User: The target is translation initiation factor 1A from Sulfolobales.

Target sequence: MPKKDRAQEAPSRDVPRPEEGQTICVVKKMLGGDHLIVLCMDGKERLARIPGKIRKKMWMREGDVVLVGIWDFQPNRCDILYKYGNDEIKRLVNENIISREVIDQLRG

Starting binder: MSREELELEIIEVVLERMDKENLTPEELERIIREELEENGGGEDAEEIFELVMSFLLRVLRSRNS

In silico complex, binder last:
């Protein structure tokens, strides 16, 4: 039934995967102003922002795995695009998008 | 101002400067310490310095590699 779209995972496993200009990171520290420090799978730390239009829909904790969009011309900055849940992380690992070992290393 | 807000403010000021000029690690440390003294980190000053310096050093080195 189509009544499940808001509160439910999509059946297609709409787990967003990194596209050009995107990467997967782990939240390391919360800062003020809806900003975070993230450590990304390329080994780089970035200043991340939660965009204002999704700020109220996203609750972040240290250790969360996130998809980010890296800023043009300022690659030390990024926007948070999506927060992965545990089931979604398992899907990313099973698809070899990121390894459990890398996630554990980023979480430190 | 909260600790986290001060951390963000310092990071943003220094990142903006790093976009305009090449800084050495020594200049980076000096700028961060000046911002902390000017704004007063209180009991948290050492922790703020450690977090901000560690982050900005990593940024600096990734750009020079």
């Amino acid at each position: 039934m189509p009544k499940k779209d808001r509160a439910q995972e999509a059946p297609s496993r709409d787990v967003p995967r990194p596209e050009e200009g995107q990467t997967i990171c782990v939240v390391k520290k919360m800062l003020g102003g809806d900003h975070l420090i993230v450590l990304c799978m390329d080994g780089k730390e970035r200043l991340a922002r939660i965009p204002g239009k999704i700020r109220k829909k996203m609750w972040m904790r240290e250790g969360d795995v996130v998809l980010v969009g890296i800023w043009d011309f300022q690659p030390n900055r990024c926007d948070i695009l999506y927060k992965y849940g545990n089931d979604e992380i398992k899907r990313l690992v099973n698809e070899n998008i990121i390894s459990r070992e890398v996630i554990d290393q980023l979480r430190g | 101002m909260s600790r986290e807000e001060l951390e963000l403010e310092i990071i943003e000021v220094v990142l903006e400067r790093m976009d305009k000029e090449n800084l050495t690690p020594e200049e980076l440390e000096r700028i961060i310490r000046e911002e902390l003294e000017e704004n007063g980190g209180g009991e948290d000053a050492e922790e703020i310095f450690e977090l901000v310096m560690s982050f900005l050093l990593r940024v600096l080195r990734s750009r020079n590699s």

Expert: All structures here are modeled, so every effect on binding is a prediction rather than a measurement.

User: What does the binder substitution E7R do in the first round?

Expert: E7, in helix 1, only grazes target K29 and L31. The variant scores below the starting design, which remains the incumbent. R7 rests against L31 and hydrogen-bonds to its backbone, but binder L8 loses L31, which may outweigh the gain.

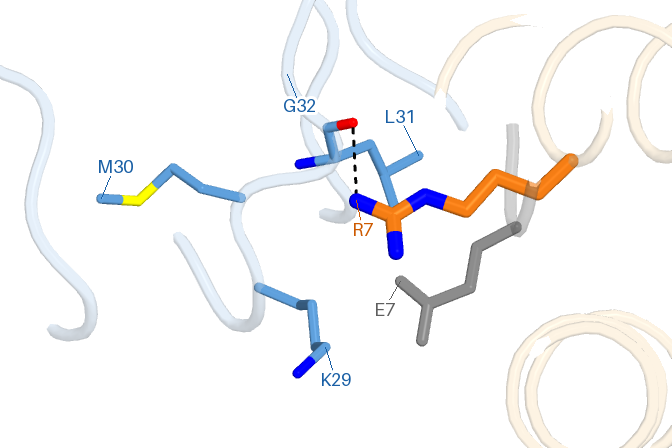
E7R near target K29 and L31, with the old side chain gray, the new one orange and the target blue. In every panel, a dashed line is a polar contact in that particular model; the text goes by what most predictions agree on, which may be fewer bonds.

User: What about D19N, K20E and N22P?

Expert: Binder D19 brushes target Q74 and N76, while K20 and N22 make no lasting contact. This variant is expected to be a far weaker binder. It docks differently, with N19 against target K44 and hydrogen-bonded to N76 and the E45 backbone. The loop proline might contribute to the shift, but its effect isn't isolated.

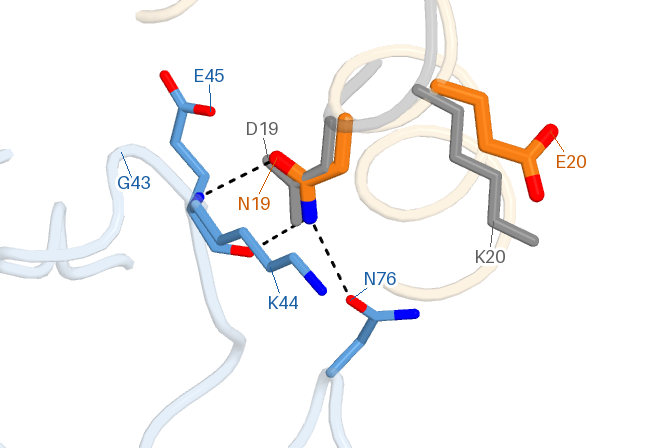
D19N and K20E near target K44, E45 and N76, with the old binder overlaid on the new pose.

User: And E4P, D19A and R63E?

Expert: Binder E4 touches target L31 and shares a backbone hydrogen bond with G32. D19 skims the target, and R63 has no steady partner. The combination scores above the start and becomes the incumbent. P4 preserves E4's contacts, A19 makes no stable contact, and E63 hydrogen-bonds to target N76. That bond may help, as may proline's fit near the start of a helix.

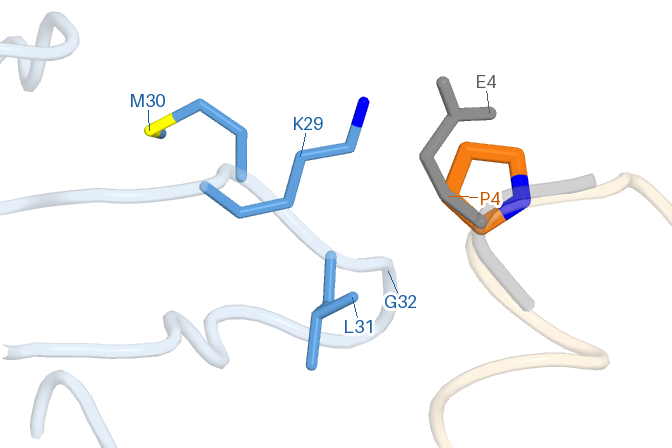
E4P beside target L31 and G32.

User: How do E7L, F55M and E63D fare on that design?

Expert: Binder E7 now rests on target L31, F55 in helix 3 covers target I37, E45, R46 and L47, and E63 bonds to N76. The result scores far below the incumbent. No reliable docking emerges, so contacts cannot explain the drop, though losing the aromatic ring is one possibility.

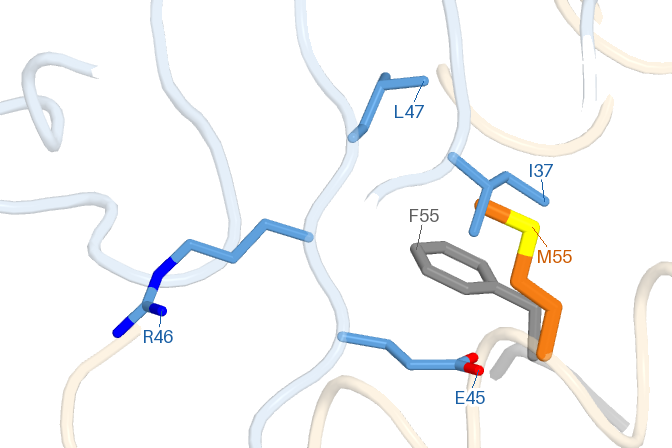
F55M overlaid on the earlier pose, near target I37, E45, R46 and L47.

User: What happens with I11T?

Expert: Binder I11 lies against target L47. With threonine, the design is expected to be a much weaker binder. T11 still reaches L47, but binder P4 and L8 both lose target L31. A smaller, polar side chain probably suits this hydrophobic patch poorly.

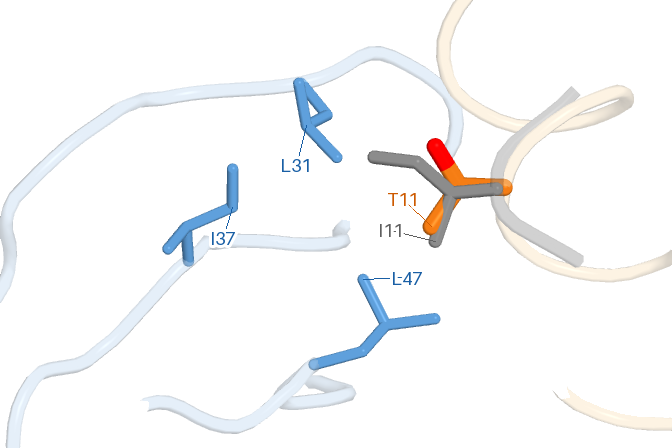
I11T near target L31, I37 and L47.

User: And E5H, E7M and L8F?

Expert: Binder E5 grazes target G32, E7 touches L31, and L8 nestles against L31, H35 and L47. Together these substitutions score far below the incumbent. H5 makes only glancing contact, M7 keeps L31, and F8 holds H35 and L47 but loses L31. The ring may be too bulky here, although the other changes could share the blame.

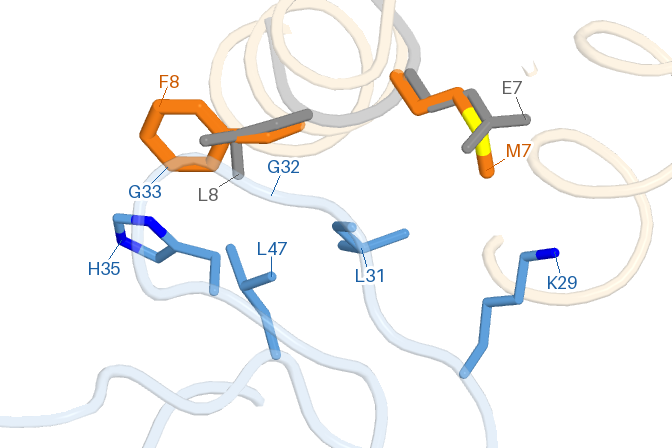
L8F and E7M near target L31, H35 and L47.

User: What does L8A do?

Expert: It trims the binder leucine touching target L31, H35 and L47. The variant is expected to be a stronger binder and becomes the incumbent. A8 retains L31 and H35, while binder E5 settles against target G32 and binder E12 against target R77. Binder F55 loses L47, and S62 loses its packing with target K44. A small side chain plausibly lets helix 1 sit closer.

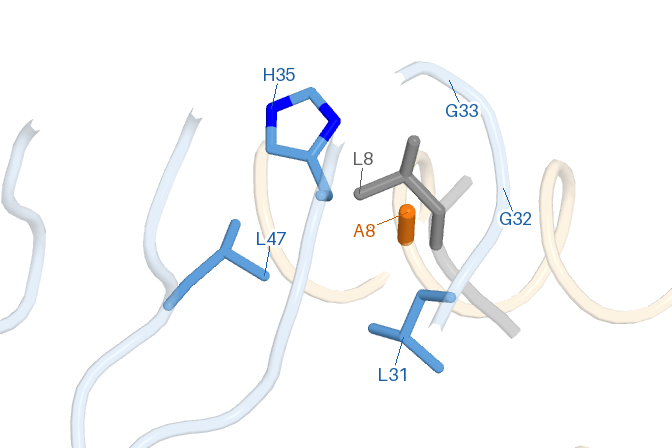
L8A beside target L31, G32, H35 and L47.

User: How about I11F?

Expert: Binder I11 contacts target L47. Phenylalanine there scores far below the incumbent. F11 spreads across target L31, I37 and L47, and binder E12 gains target H35. However, A8 loses L31, and the recently gained packing of E5 and E12 disappears. The ring seems to win its contacts at its neighbors' expense.

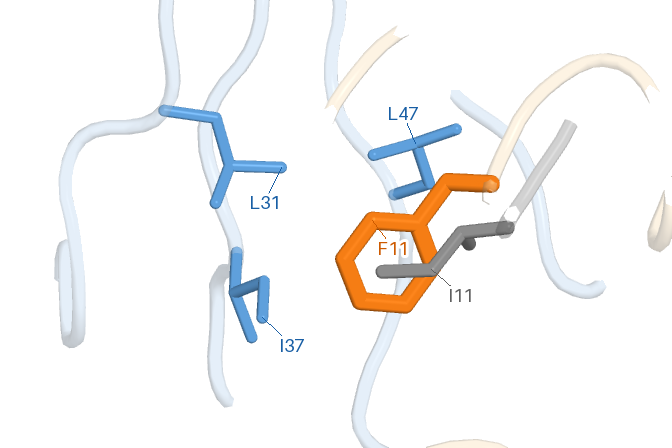
I11F among target L31, I37 and L47.

User: And I10V?

Expert: Binder I10 has no persistent contact with the target. The variant is expected to be a weaker binder. V10 has none either, so the contacts leave this unexplained.

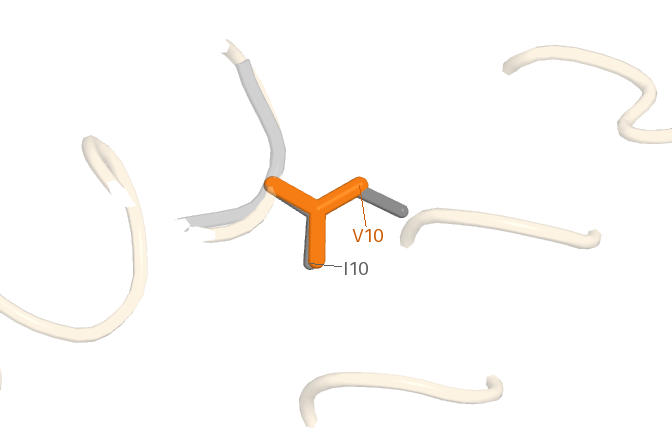
I10V, with no target residue close enough to draw.

User: What comes of A8L, D44R and S65Q?

Expert: Binder A8 touches target L31 and H35, while D44 and S65 lack steady target partners. This round scores far below the incumbent. L8 reaches H35 and L47 but not L31, and target G32 loses its backbone bond to binder P4 and its contact with E5. That fits a preference for a small residue at position 8, without isolating it.

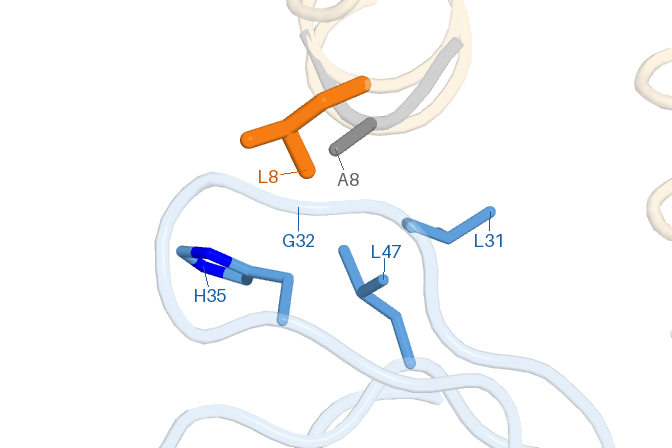
A8L near target L31, G32, H35 and L47.

User: What about F55M, S62K and E63S?

Expert: Binder F55 lies across target I37, E45 and R46, S62 brushes K44, and E63 hydrogen-bonds to N76. A far weaker binder is expected. Its placement is too uncertain to assign contacts. Both rounds containing F55M end this way, but both also alter E63, so the cause stays open.

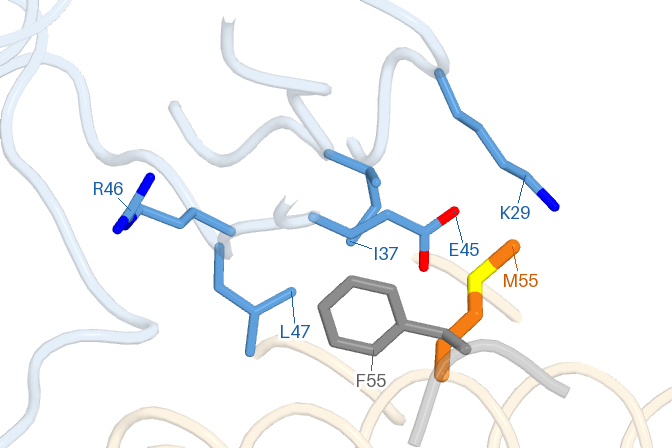
F55M near target I37, E45, R46 and L47.

User: And E63R alone?

Expert: Binder E63 hydrogen-bonds to target N76. Restoring the original arginine scores below the incumbent. R63 hardly reaches N76, suggesting that glutamate is useful for accepting a hydrogen bond from the asparagine and contributes to the earlier combined gain.

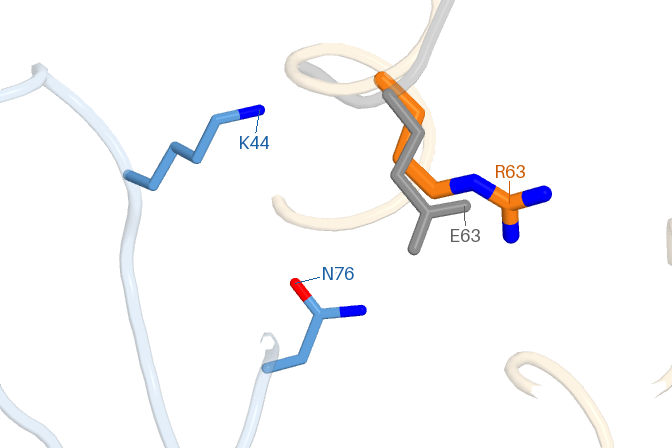
E63R near target K44 and N76.

User: What does R58H do?

Expert: Binder R58 leans on target E45 and forms a salt bridge with it. The histidine variant is expected to be a much weaker binder. H58 still touches E45 and hydrogen-bonds to the target backbone at G43 and E45, but the bridge is gone. Elsewhere, binder E16 gains a bridge to target R77, and binder A19 loses its contact with target Q74. The new bonds apparently cannot replace arginine's reach and charge.

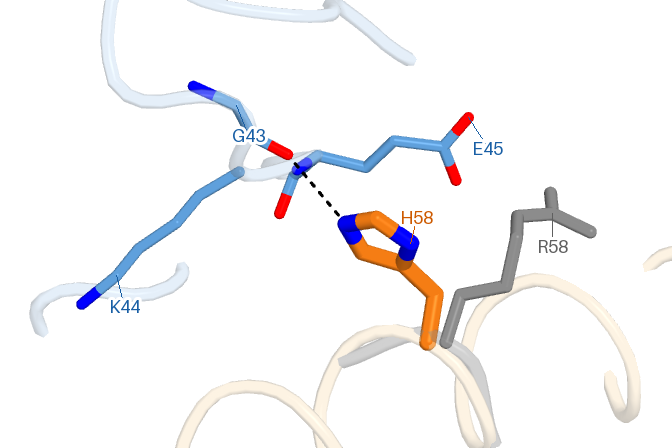
R58H beside target G43, K44 and E45.

User: How do A8V, R58H and E63K do together?

Expert: Binder A8 touches target L31 and H35, R58 pairs with E45, and E63 bonds to N76. The set scores far below the incumbent. V8 keeps alanine's partners, H58 again trades the salt bridge for backbone bonds, and K63 loses N76. Binder P4 and E5 also lose their hold on target L31 and G32, so the cost is probably spread over both helices.

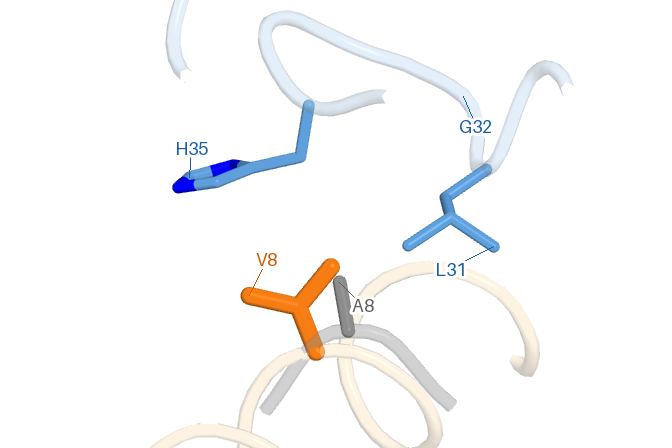
A8V near target L31, G32 and H35.

User: And L15R, L51P and R58E?

Expert: Binder L15 sits against target L47, N76 and R77, L51 touches K29, and R58 pairs with E45. This design is expected to be a far weaker binder. It has no dependable docking, and any of the substitutions could be responsible: R15 brings positive charge toward R77, proline can break helix 3, and E58 may repel E45.

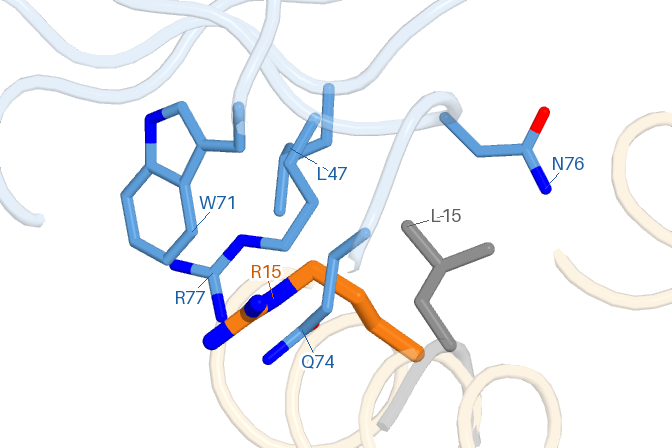
L15R overlaid on the earlier pose, near target L47, N76 and R77.

User: What happens with F55Y?

Expert: Binder F55 covers target I37, E45 and R46. Tyrosine scores far below the incumbent. The complex is too uncertain for contacts to explain why, but the added hydroxyl may lack room or a hydrogen-bond partner.

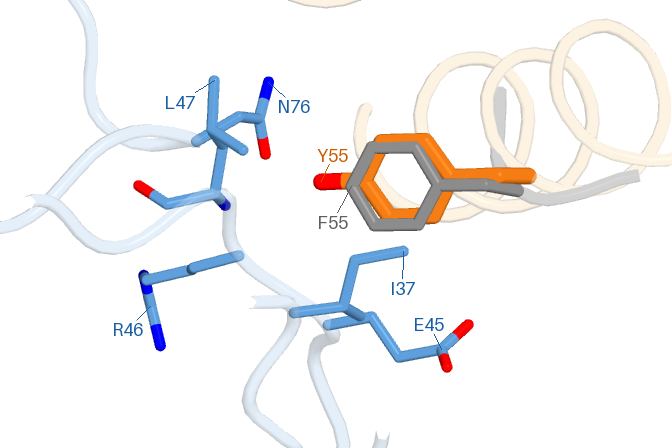
F55Y near target I37, E45, R46 and L47.

User: Which design is best overall, and what does this target want?

Expert: The best carries E4P, L8A, D19A and R63E. It has a confidently modeled interface and is expected to be a far stronger binder than the start.

Its sequence: MSRPELEAEIIEVVLERMAKENLTPEELERIIREELEENGGGEDAEEIFELVMSFLLRVLRSENS

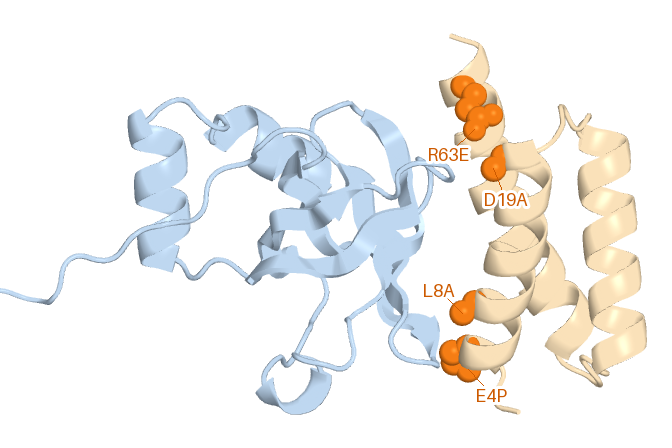
The final complex, with the target pale blue, the binder pale orange and side chains changed from the start as orange spheres.

The predictions favor helices 1 and 3 lying against the target's strands and nearby loops. On helix 1, they favor P4 against target L31 with a backbone bond to G32, a small alanine at position 8 facing target L31 and H35, and medium hydrophobic side chains at 11 and 15 over target L47. Acidic E12 pairs with target R77, though it is never varied.

On helix 3, they favor phenylalanine at 55 across target I37, E45 and R46, arginine at 58 for the E45 salt bridge, and glutamate at 63 for target N76.

They argue against threonine or phenylalanine at binder position 11, valine at 10, tyrosine at 55, histidine at 58 and arginine at 63. Bulk at 8 is also disfavored, while methionine at 55 and proline at 51 are suspect only from combined substitutions. Above all, they favor side chains that fit without displacing their neighbors' contacts.